# Side-chain swaps in an antibody against a Legionellaceae protein

The target is an endospore appendages core domain-containing protein from Legionellaceae, possibly just one domain of it, and the binder is an antibody Fv. All structures and binding changes here are computed predictions, not laboratory observations.

Target sequence: MMKQLNILFLTISMLFTAHQAQAMNLDLAPKGDKVLTNNTMWTIHATCHIHASSAKKTIKIHGVKNNSQVNGKSLNAGQTTSMTVYAEKTVQVTAEPGAQVSIMNLSNEAVQAVCST

Starting design: VH: QVQLVQSGAEVKKPGASVKVSCKASGYISTTYNFNWVRQAPGQGLEWMGWIVPATGATNYAQKVQGRVTMTADTSTSTAYMDLRSLRSDDTAVYYCAREEIIFPGGEPYEEWVWGQGTTVTVSS VL: DIVMTQTPLSLSVTPGQPASISCKSSQSLYEEDFPEQLYWYLQKPGQPPQLLIYEVSNRASGVPDRFSGSGSGTDFTLKISRVEAEDVGIYYCMQADSDTYTFGQGTKVEIK

Modelled complex:
Amino acid sequence: MMKQLNILFLTISMLFTAHQAQAMNLDLAPKGDKVLTNNTMWTIHATCHIHASSAKKTIKIHGVKNNSQVNGKSLNAGQTTSMTVYAEKTVQVTAEPGAQVSIMNLSNEAVQAVCST
Amino acid sequence: QVQLVQSGAEVKKPGASVKVSCKASGYISTTYNFNWVRQAPGQGLEWMGWIVPATGATNYAQKVQGRVTMTADTSTSTAYMDLRSLRSDDTAVYYCAREEIIFPGGEPYEEWVWGQGTTVTVSS
Amino acid sequence: DIVMTQTPLSLSVTPGQPASISCKSSQSLYEEDFPEQLYWYLQKPGQPPQLLIYEVSNRASGVPDRFSGSGSGTDFTLKISRVEAEDVGIYYCMQADSDTYTFGQGTKVEIK
Repeated sequence: MMKQLNILFLTISMLFTAHQAQAMNLDLAPKGDKVLTNNTMWTIHATCHIHASSAKKTIKIHGVKNNSQVNGKSLNAGQTTSMTVYAEKTVQVTAEPGAQVSIMNLSNEAVQAVCST
Repeated sequence: QVQLVQSGAEVKKPGASVKVSCKASGYISTTYNFNWVRQAPGQGLEWMGWIVPATGATNYAQKVQGRVTMTADTSTSTAYMDLRSLRSDDTAVYYCAREEIIFPGGEPYEEWVWGQGTTVTVSS
Repeated sequence: DIVMTQTPLSLSVTPGQPASISCKSSQSLYEEDFPEQLYWYLQKPGQPPQLLIYEVSNRASGVPDRFSGSGSGTDFTLKISRVEAEDVGIYYCMQADSDTYTFGQGTKVEIK
């Protein structure tokens, strides 16, 4: 009886640990840019929280490879948009395997995004 | 400032092919598109397609799909547009344009930098 | 493909008078959280196009404030408050909202 309960506890614990979101920091210096790639073999679904001053800032997002979405807007290869970001804004990101985007901070202030799946 | 210099004028017969080049001066990002736009005599601007140099990804306008191939050589910062099975209504000035970020002192924005254009004449 | 329809296709304007050009898209360019990807260009005779207005209403660097853009969704307007001789040319709207780009047919502006 005790060994069966211990097995169930370990199984449940491993399932919760396997599904735990990983936090990732994206730091964009003023006027800075980065290229981000989904190097995994599966689609990433991430929620990103913006850390910045309360003033609104513009970022540019350009699709480079494969398919991505940002707040439901498609950013496949060759597609571009801008987005206003500010403190406490959340951004939903979907990136297919091998998807690549270029992100540029058009503002004069640093922008950080903390993303988790 | 990036400048785009295109290859010279071409005269072609129907059924031939033409390949127009577009060379960017200075450093360019390989992730931003090269676009190709044509303009027939007395007509409006017609977008033909884009290429992402870093990946070779392309998208073509429906009207030229199947007849056009766009390529880029990132080592020379040069884009190419190859149009096949030419018809007389392909007579036009062909422009390349590149997406660039402009830093004017205020808020930056995206602006296309245009080449000088290449005249292609298709006549029998 | 998104079709962009400009009206009128031609304008003759007395110097110093206003001009207005309409651009209508076959589907909405509006999307929450994103600026509408609608651009205005001027092509002067013998030149490549030059950007006037980006994202509906923002003037490109060096563009005089007599040029203004407005609109949303499917309906967009370029206004020139006081037309000058240097404003002669063909005006195009362009959408960059989809994976294809499309231009309007153009509006030729002439001085009368």

Numbering runs sequentially along each chain. Antibody residues are marked VH or VL, and unmarked residues belong to the target.

The starting design sits mostly on the target's strands. The first two VH loops cover H62, V64 and G78, while CDR-H3 reaches K31, M104 and L106 and forms a salt bridge from VH E110 to K60. VL F34 lies against V70, N71, K73, T81 and M83, and two acids, VL E31 and VL D97, pair with K73. Each mutant is built from and compared with the best design so far, called the reference.

Mutant 1. The swap VH T31F enlarges a threonine that rests on V64 and hydrogen-bonds to H62 through its backbone. Against the target, this makes for a worse predicted binder. The mutant cannot be placed reliably, so no contacts explain the loss.

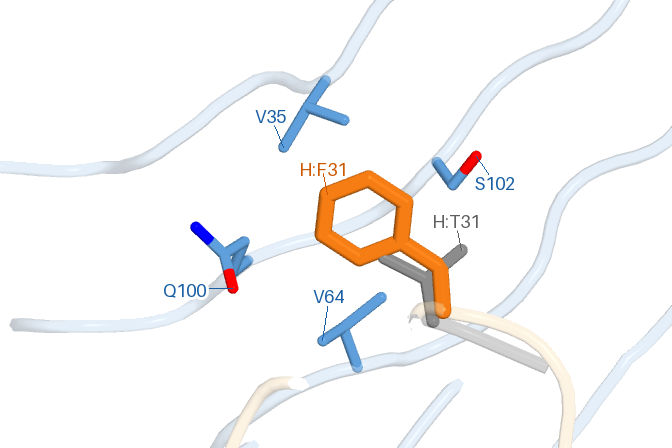
VH T31F, with the old side chain gray, the new one orange, and target residues V35, V64, Q100 and S102 blue. Dashes in these pictures mark polar contacts in a single prediction; the text follows the consensus of the predictions, so the two can differ.

Mutant 2. VH F103Q replaces a ring lying against K31, and VL D97W replaces an acid paired with K73. Together they make predicted binding weaker. The glutamine keeps contact with K31 and adds a hydrogen bond, but the tryptophan only grazes K73. The lost salt bridge is a plausible cost, though CDR-H2 also gives up some packing on V64 and K65.

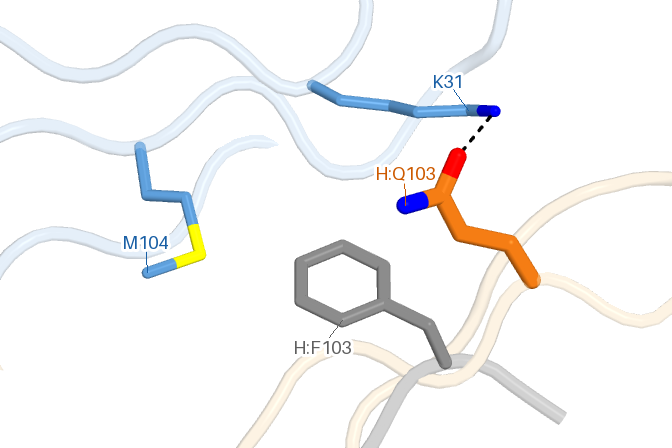
VH F103Q beside target K31 and M104.

Mutant 3. VH P53L alters a proline with no lasting target contact, and VH E110Y replaces the salt-bridge partner of K60. Predicted binding trails that of the reference by a wide margin. No dependable pose emerges. Tyrosine cannot balance the lysine's charge, and losing the proline may reshape CDR-H2, so either swap could be responsible.

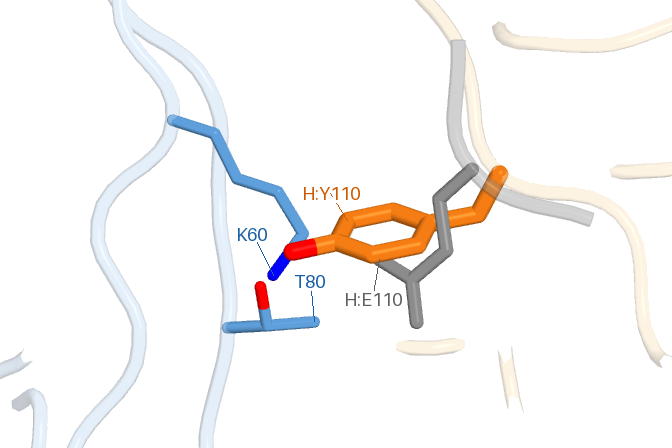
VH E110Y, laid onto the earlier design's pose, with target K60 and T80.

Mutant 4. VL E31D shortens an acid paired with K73, and VL D33G removes a side chain hydrogen-bonded to N71. The pair makes for a much worse predicted binder. Its placement is uncertain, but the shorter acid may reach K73 poorly, and glycine may loosen CDR-L1.

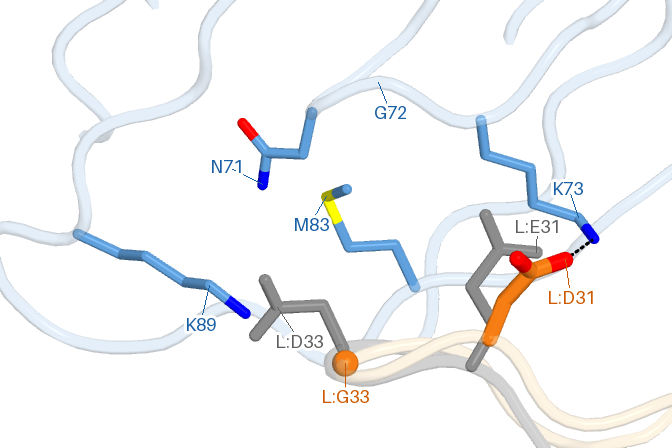
VL E31D and VL D33G with target N71, G72, K73, M83 and K89.

Mutant 5. VL E31Y exchanges that same partner of K73 for an aromatic ring, and VL D99E lengthens an acid resting on Q79. These swaps make predicted binding stronger, and the mutant becomes the reference. The tyrosine lies against K73, while the glutamate keeps Q79 and reaches N76 with a hydrogen bond. The backbone of VL D97 also gains a bond to Q79. A ring suits the lysine's hydrocarbon stem and extra length suits the gap to N76, so either may contribute.

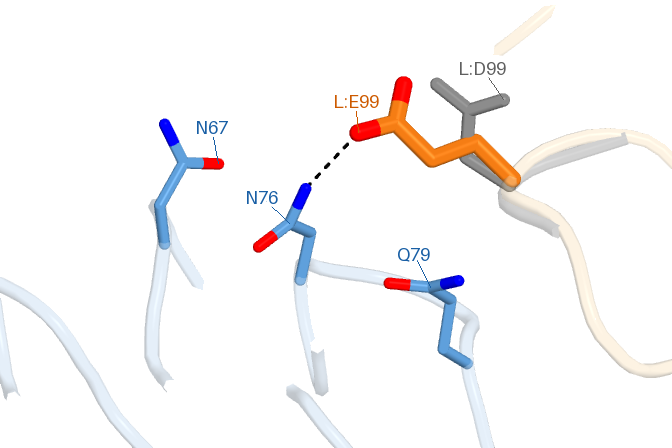
VL D99E, with the old binder laid onto the new pose, near target N67, N76 and Q79.

Mutant 6. VH S29T changes a serine without a stable contact, and VH F103V shrinks a ring that now only brushes K31. Predicted binding falls behind that of the reference. Neither new residue holds on to the target. Valine may be too short to reach K31, although an effect of the threonine on its own loop cannot be excluded.

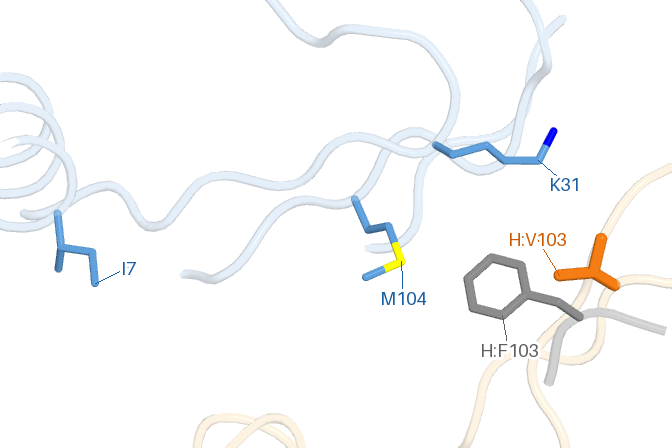
VH F103V with target I7, K31 and M104.

Mutant 7. VH V52P replaces a valine lightly touching V64 and G78, and VL Y31K replaces the tyrosine on K73. Against the target, they make for a far worse predicted binder. There is no trustworthy pose to inspect. The new lysine could repel K73, and proline could distort the CDR-H2 backbone.

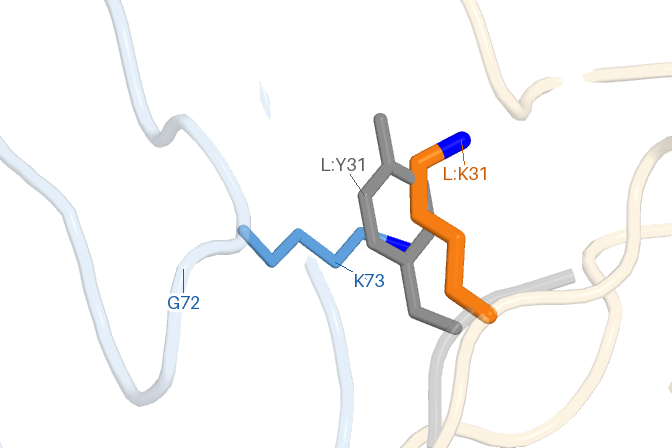
VL Y31K beside target G72 and K73.

Mutant 8. VH E107K reverses the charge of a residue skimming T58 and L106. VH E110H replaces the acid that pairs with K60 and here also hydrogen-bonds to T80. The swaps make predicted binding much weaker. Although the pose is unresolved, this mutant shares the loss of VH E110 with mutant 3, which points toward the K60 salt bridge without isolating it.

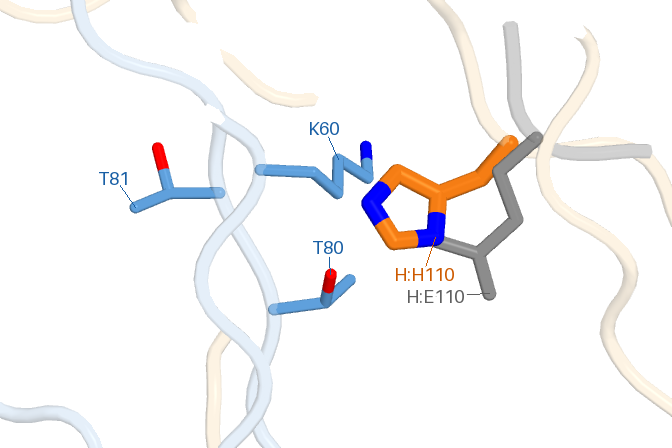
VH E110H, laid onto the earlier design's pose, with target K60, T80 and T81.

Mutant 9. VL P35I replaces a proline that sits against S82. Predicted binding far surpasses that of the reference, and the swap is carried forward. Isoleucine keeps the packing and adds a main-chain hydrogen bond with the backbone of S82. Proline has no amide hydrogen to donate, so replacing it probably lets CDR-L1 pair with this target strand. VH also gains packing on G78, L106 and K31.

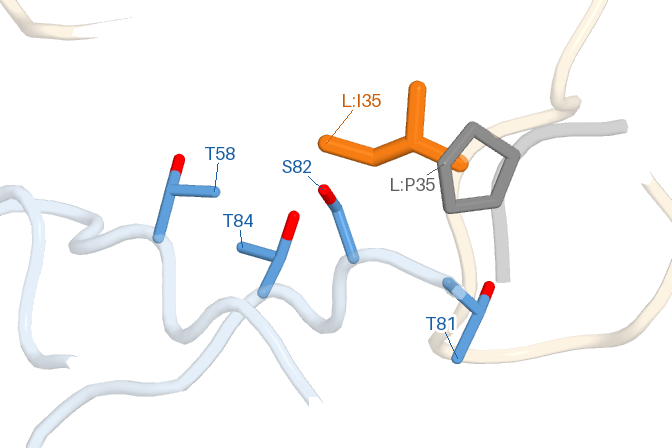
VL P35I with target T58, T81, S82 and T84.

Mutant 10. VH T31F returns on the new reference, where the threonine still touches V64 and bonds to H62 through its backbone. It makes for an essentially unchanged predicted binder, so the reference stays. The ring meets F9, V35 and V64, and the backbone bond survives, yet the added contacts bring no clear gain. Comparison with mutant 1 suggests that a swap's effect depends on the rest of the design.

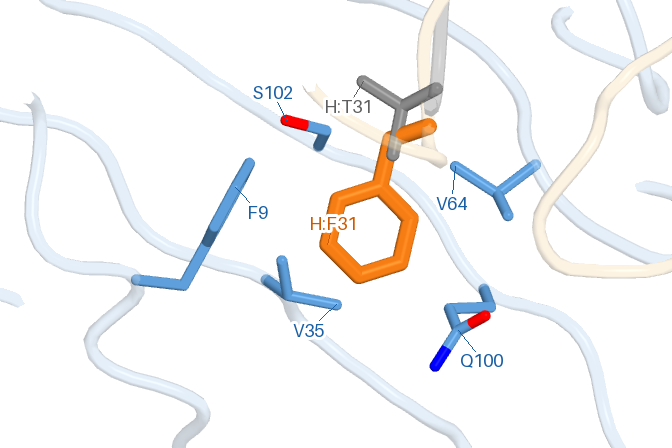
VH T31F among target F9, V35, V64, Q100 and S102.

Mutant 11. VH S29N changes the serine that lacks a stable contact, and VH W50H puts a smaller ring where tryptophan covers A77 and G78. The pair makes predicted binding stronger, giving a new reference. The asparagine just grazes target D33, and the histidine keeps G78. Hydrogen bonds appear from VH T31 to S102, VH N59 to the A77 backbone and VL Q37 to K60, while those from VH T31 and VH N33 to H62 disappear. The smaller ring may let the interface resettle, but neither swap is tested alone.

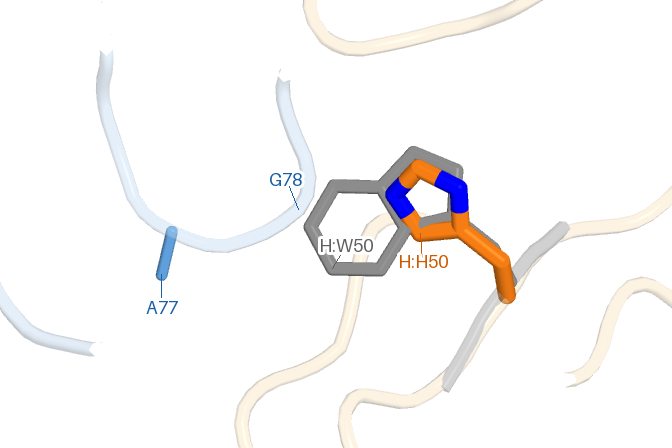
VH W50H beside target A77 and G78.

Mutant 12. VH E99L replaces an acid hydrogen-bonded to H62. VL D33H replaces one that now forms a salt bridge with K89 and pairs backbone to backbone with T84. Predicted binding lags far behind that of the reference. Leucine touches T80 instead of H62, and histidine keeps the T84 bond but trades the K89 salt bridge for a hydrogen bond. VH T31 also loses its bond to S102. Acids probably suit H62 and K89 better than these replacements do.

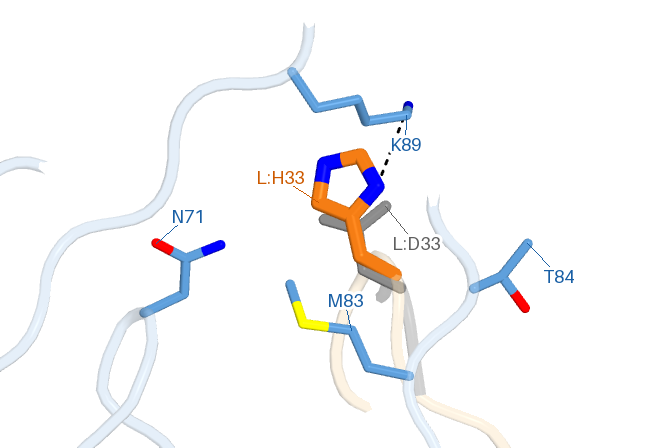
VL D33H with target N71, M83, T84 and K89.

Mutant 13. VH P108A replaces a proline resting on K31 and L106, and VL Y31P replaces the tyrosine against K73. Together they make for a worse predicted binder. Both new residues keep those partners, and the alanine adds a backbone bond with L106. However, VL D33 loses its backbone bond with T84 amid other shifts, perhaps because the new proline strains CDR-L1.

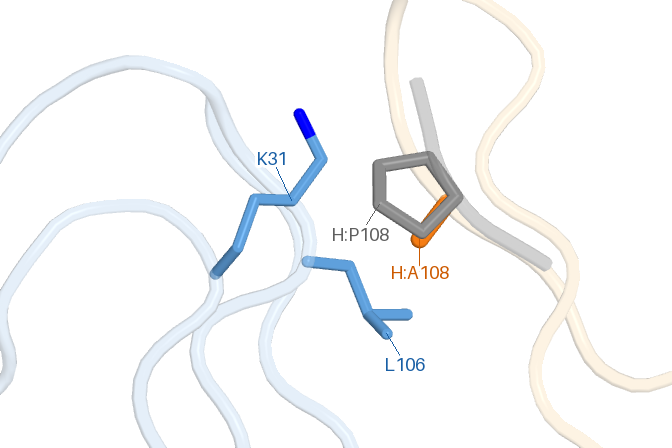
VH P108A, with the old binder laid onto the new pose, beside target K31 and L106.

Mutant 14. VH E107D shortens an acid that leans on L106. The swap makes predicted binding little different, and the reference stands. Aspartate has no persistent target contact, suggesting that this bit of packing contributes little.

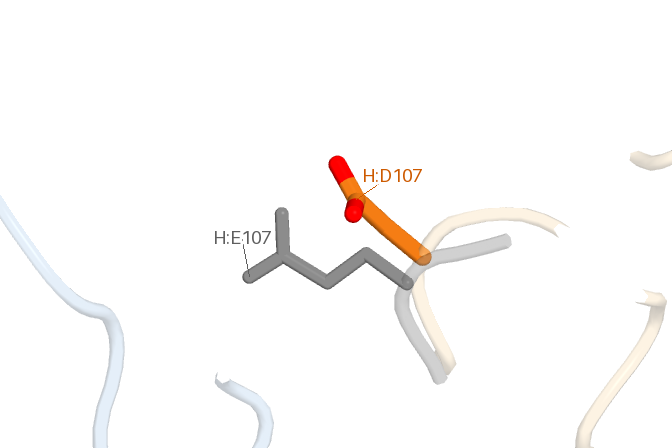
VH E107D, with the old binder laid onto the new pose and no target residue close enough to draw.

Mutant 15. VH E107D again shortens the acid on L106, now with VL E99L, which replaces a glutamate bonded to N76 and touching Q79. Predicted binding resembles that of the reference, and neither swap is kept. The aspartate again sits free, while leucine lies against N76 and Q79. Reach may therefore matter more than charge at VL 99, although new contacts elsewhere, including CDR-L1 bonds to N71, could be compensating.

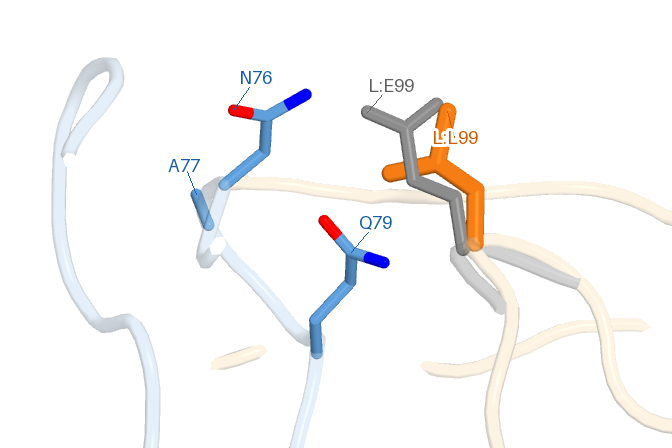
VL E99L with target N76, A77 and Q79.

The best design overall is mutant 11, which carries VH S29N and W50H together with VL E31Y, P35I and D99E. It is predicted to bind far better than the starting design, and its interface is modelled with confidence.

Final design: VH: QVQLVQSGAEVKKPGASVKVSCKASGYINTTYNFNWVRQAPGQGLEWMGHIVPATGATNYAQKVQGRVTMTADTSTSTAYMDLRSLRSDDTAVYYCAREEIIFPGGEPYEEWVWGQGTTVTVSS VL: DIVMTQTPLSLSVTPGQPASISCKSSQSLYYEDFIEQLYWYLQKPGQPPQLLIYEVSNRASGVPDRFSGSGSGTDFTLKISRVEAEDVGIYYCMQADSETYTFGQGTKVEIK

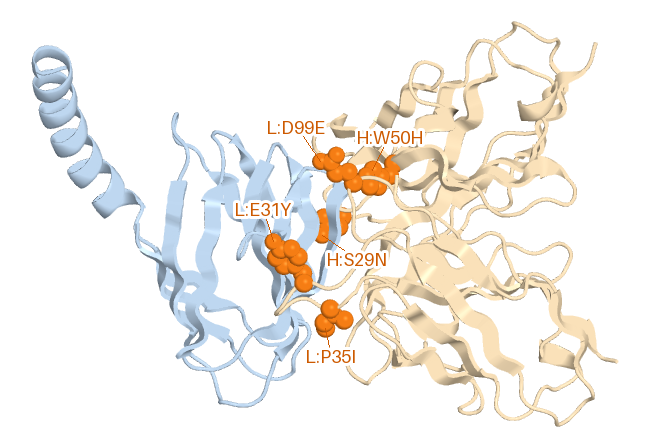
The whole final complex, with the target pale blue, the binder pale orange and the side chains that differ from the start as orange spheres.

For this target, the predictions favor acids facing its lysines: VH E110 and VL E55 at K60, VL D97 at K73 and VL D33 at K89, with VH E99 bonding to H62. They also favor a CDR-L1 backbone able to pair with S82 and T84, and isoleucine in place of proline at VL 35 gives the clearest gain from a single swap. Packing comes from rings at VL 31 and VL 34 around K73 and at VH 103 against K31, with the smaller histidine at VH 50 over G78. VL 99 accepts glutamate or leucine, and VH 107 accepts either acid.

The predictions disfavor removing the acids that face lysines, except at VL 31, where tyrosine serves well. They also disfavor lysine at VL 31, proline at VL 31 or VH 52, glycine at VL 33, and glutamine or valine at VH 103. These cautions all come from paired swaps, so each position's share remains an inference.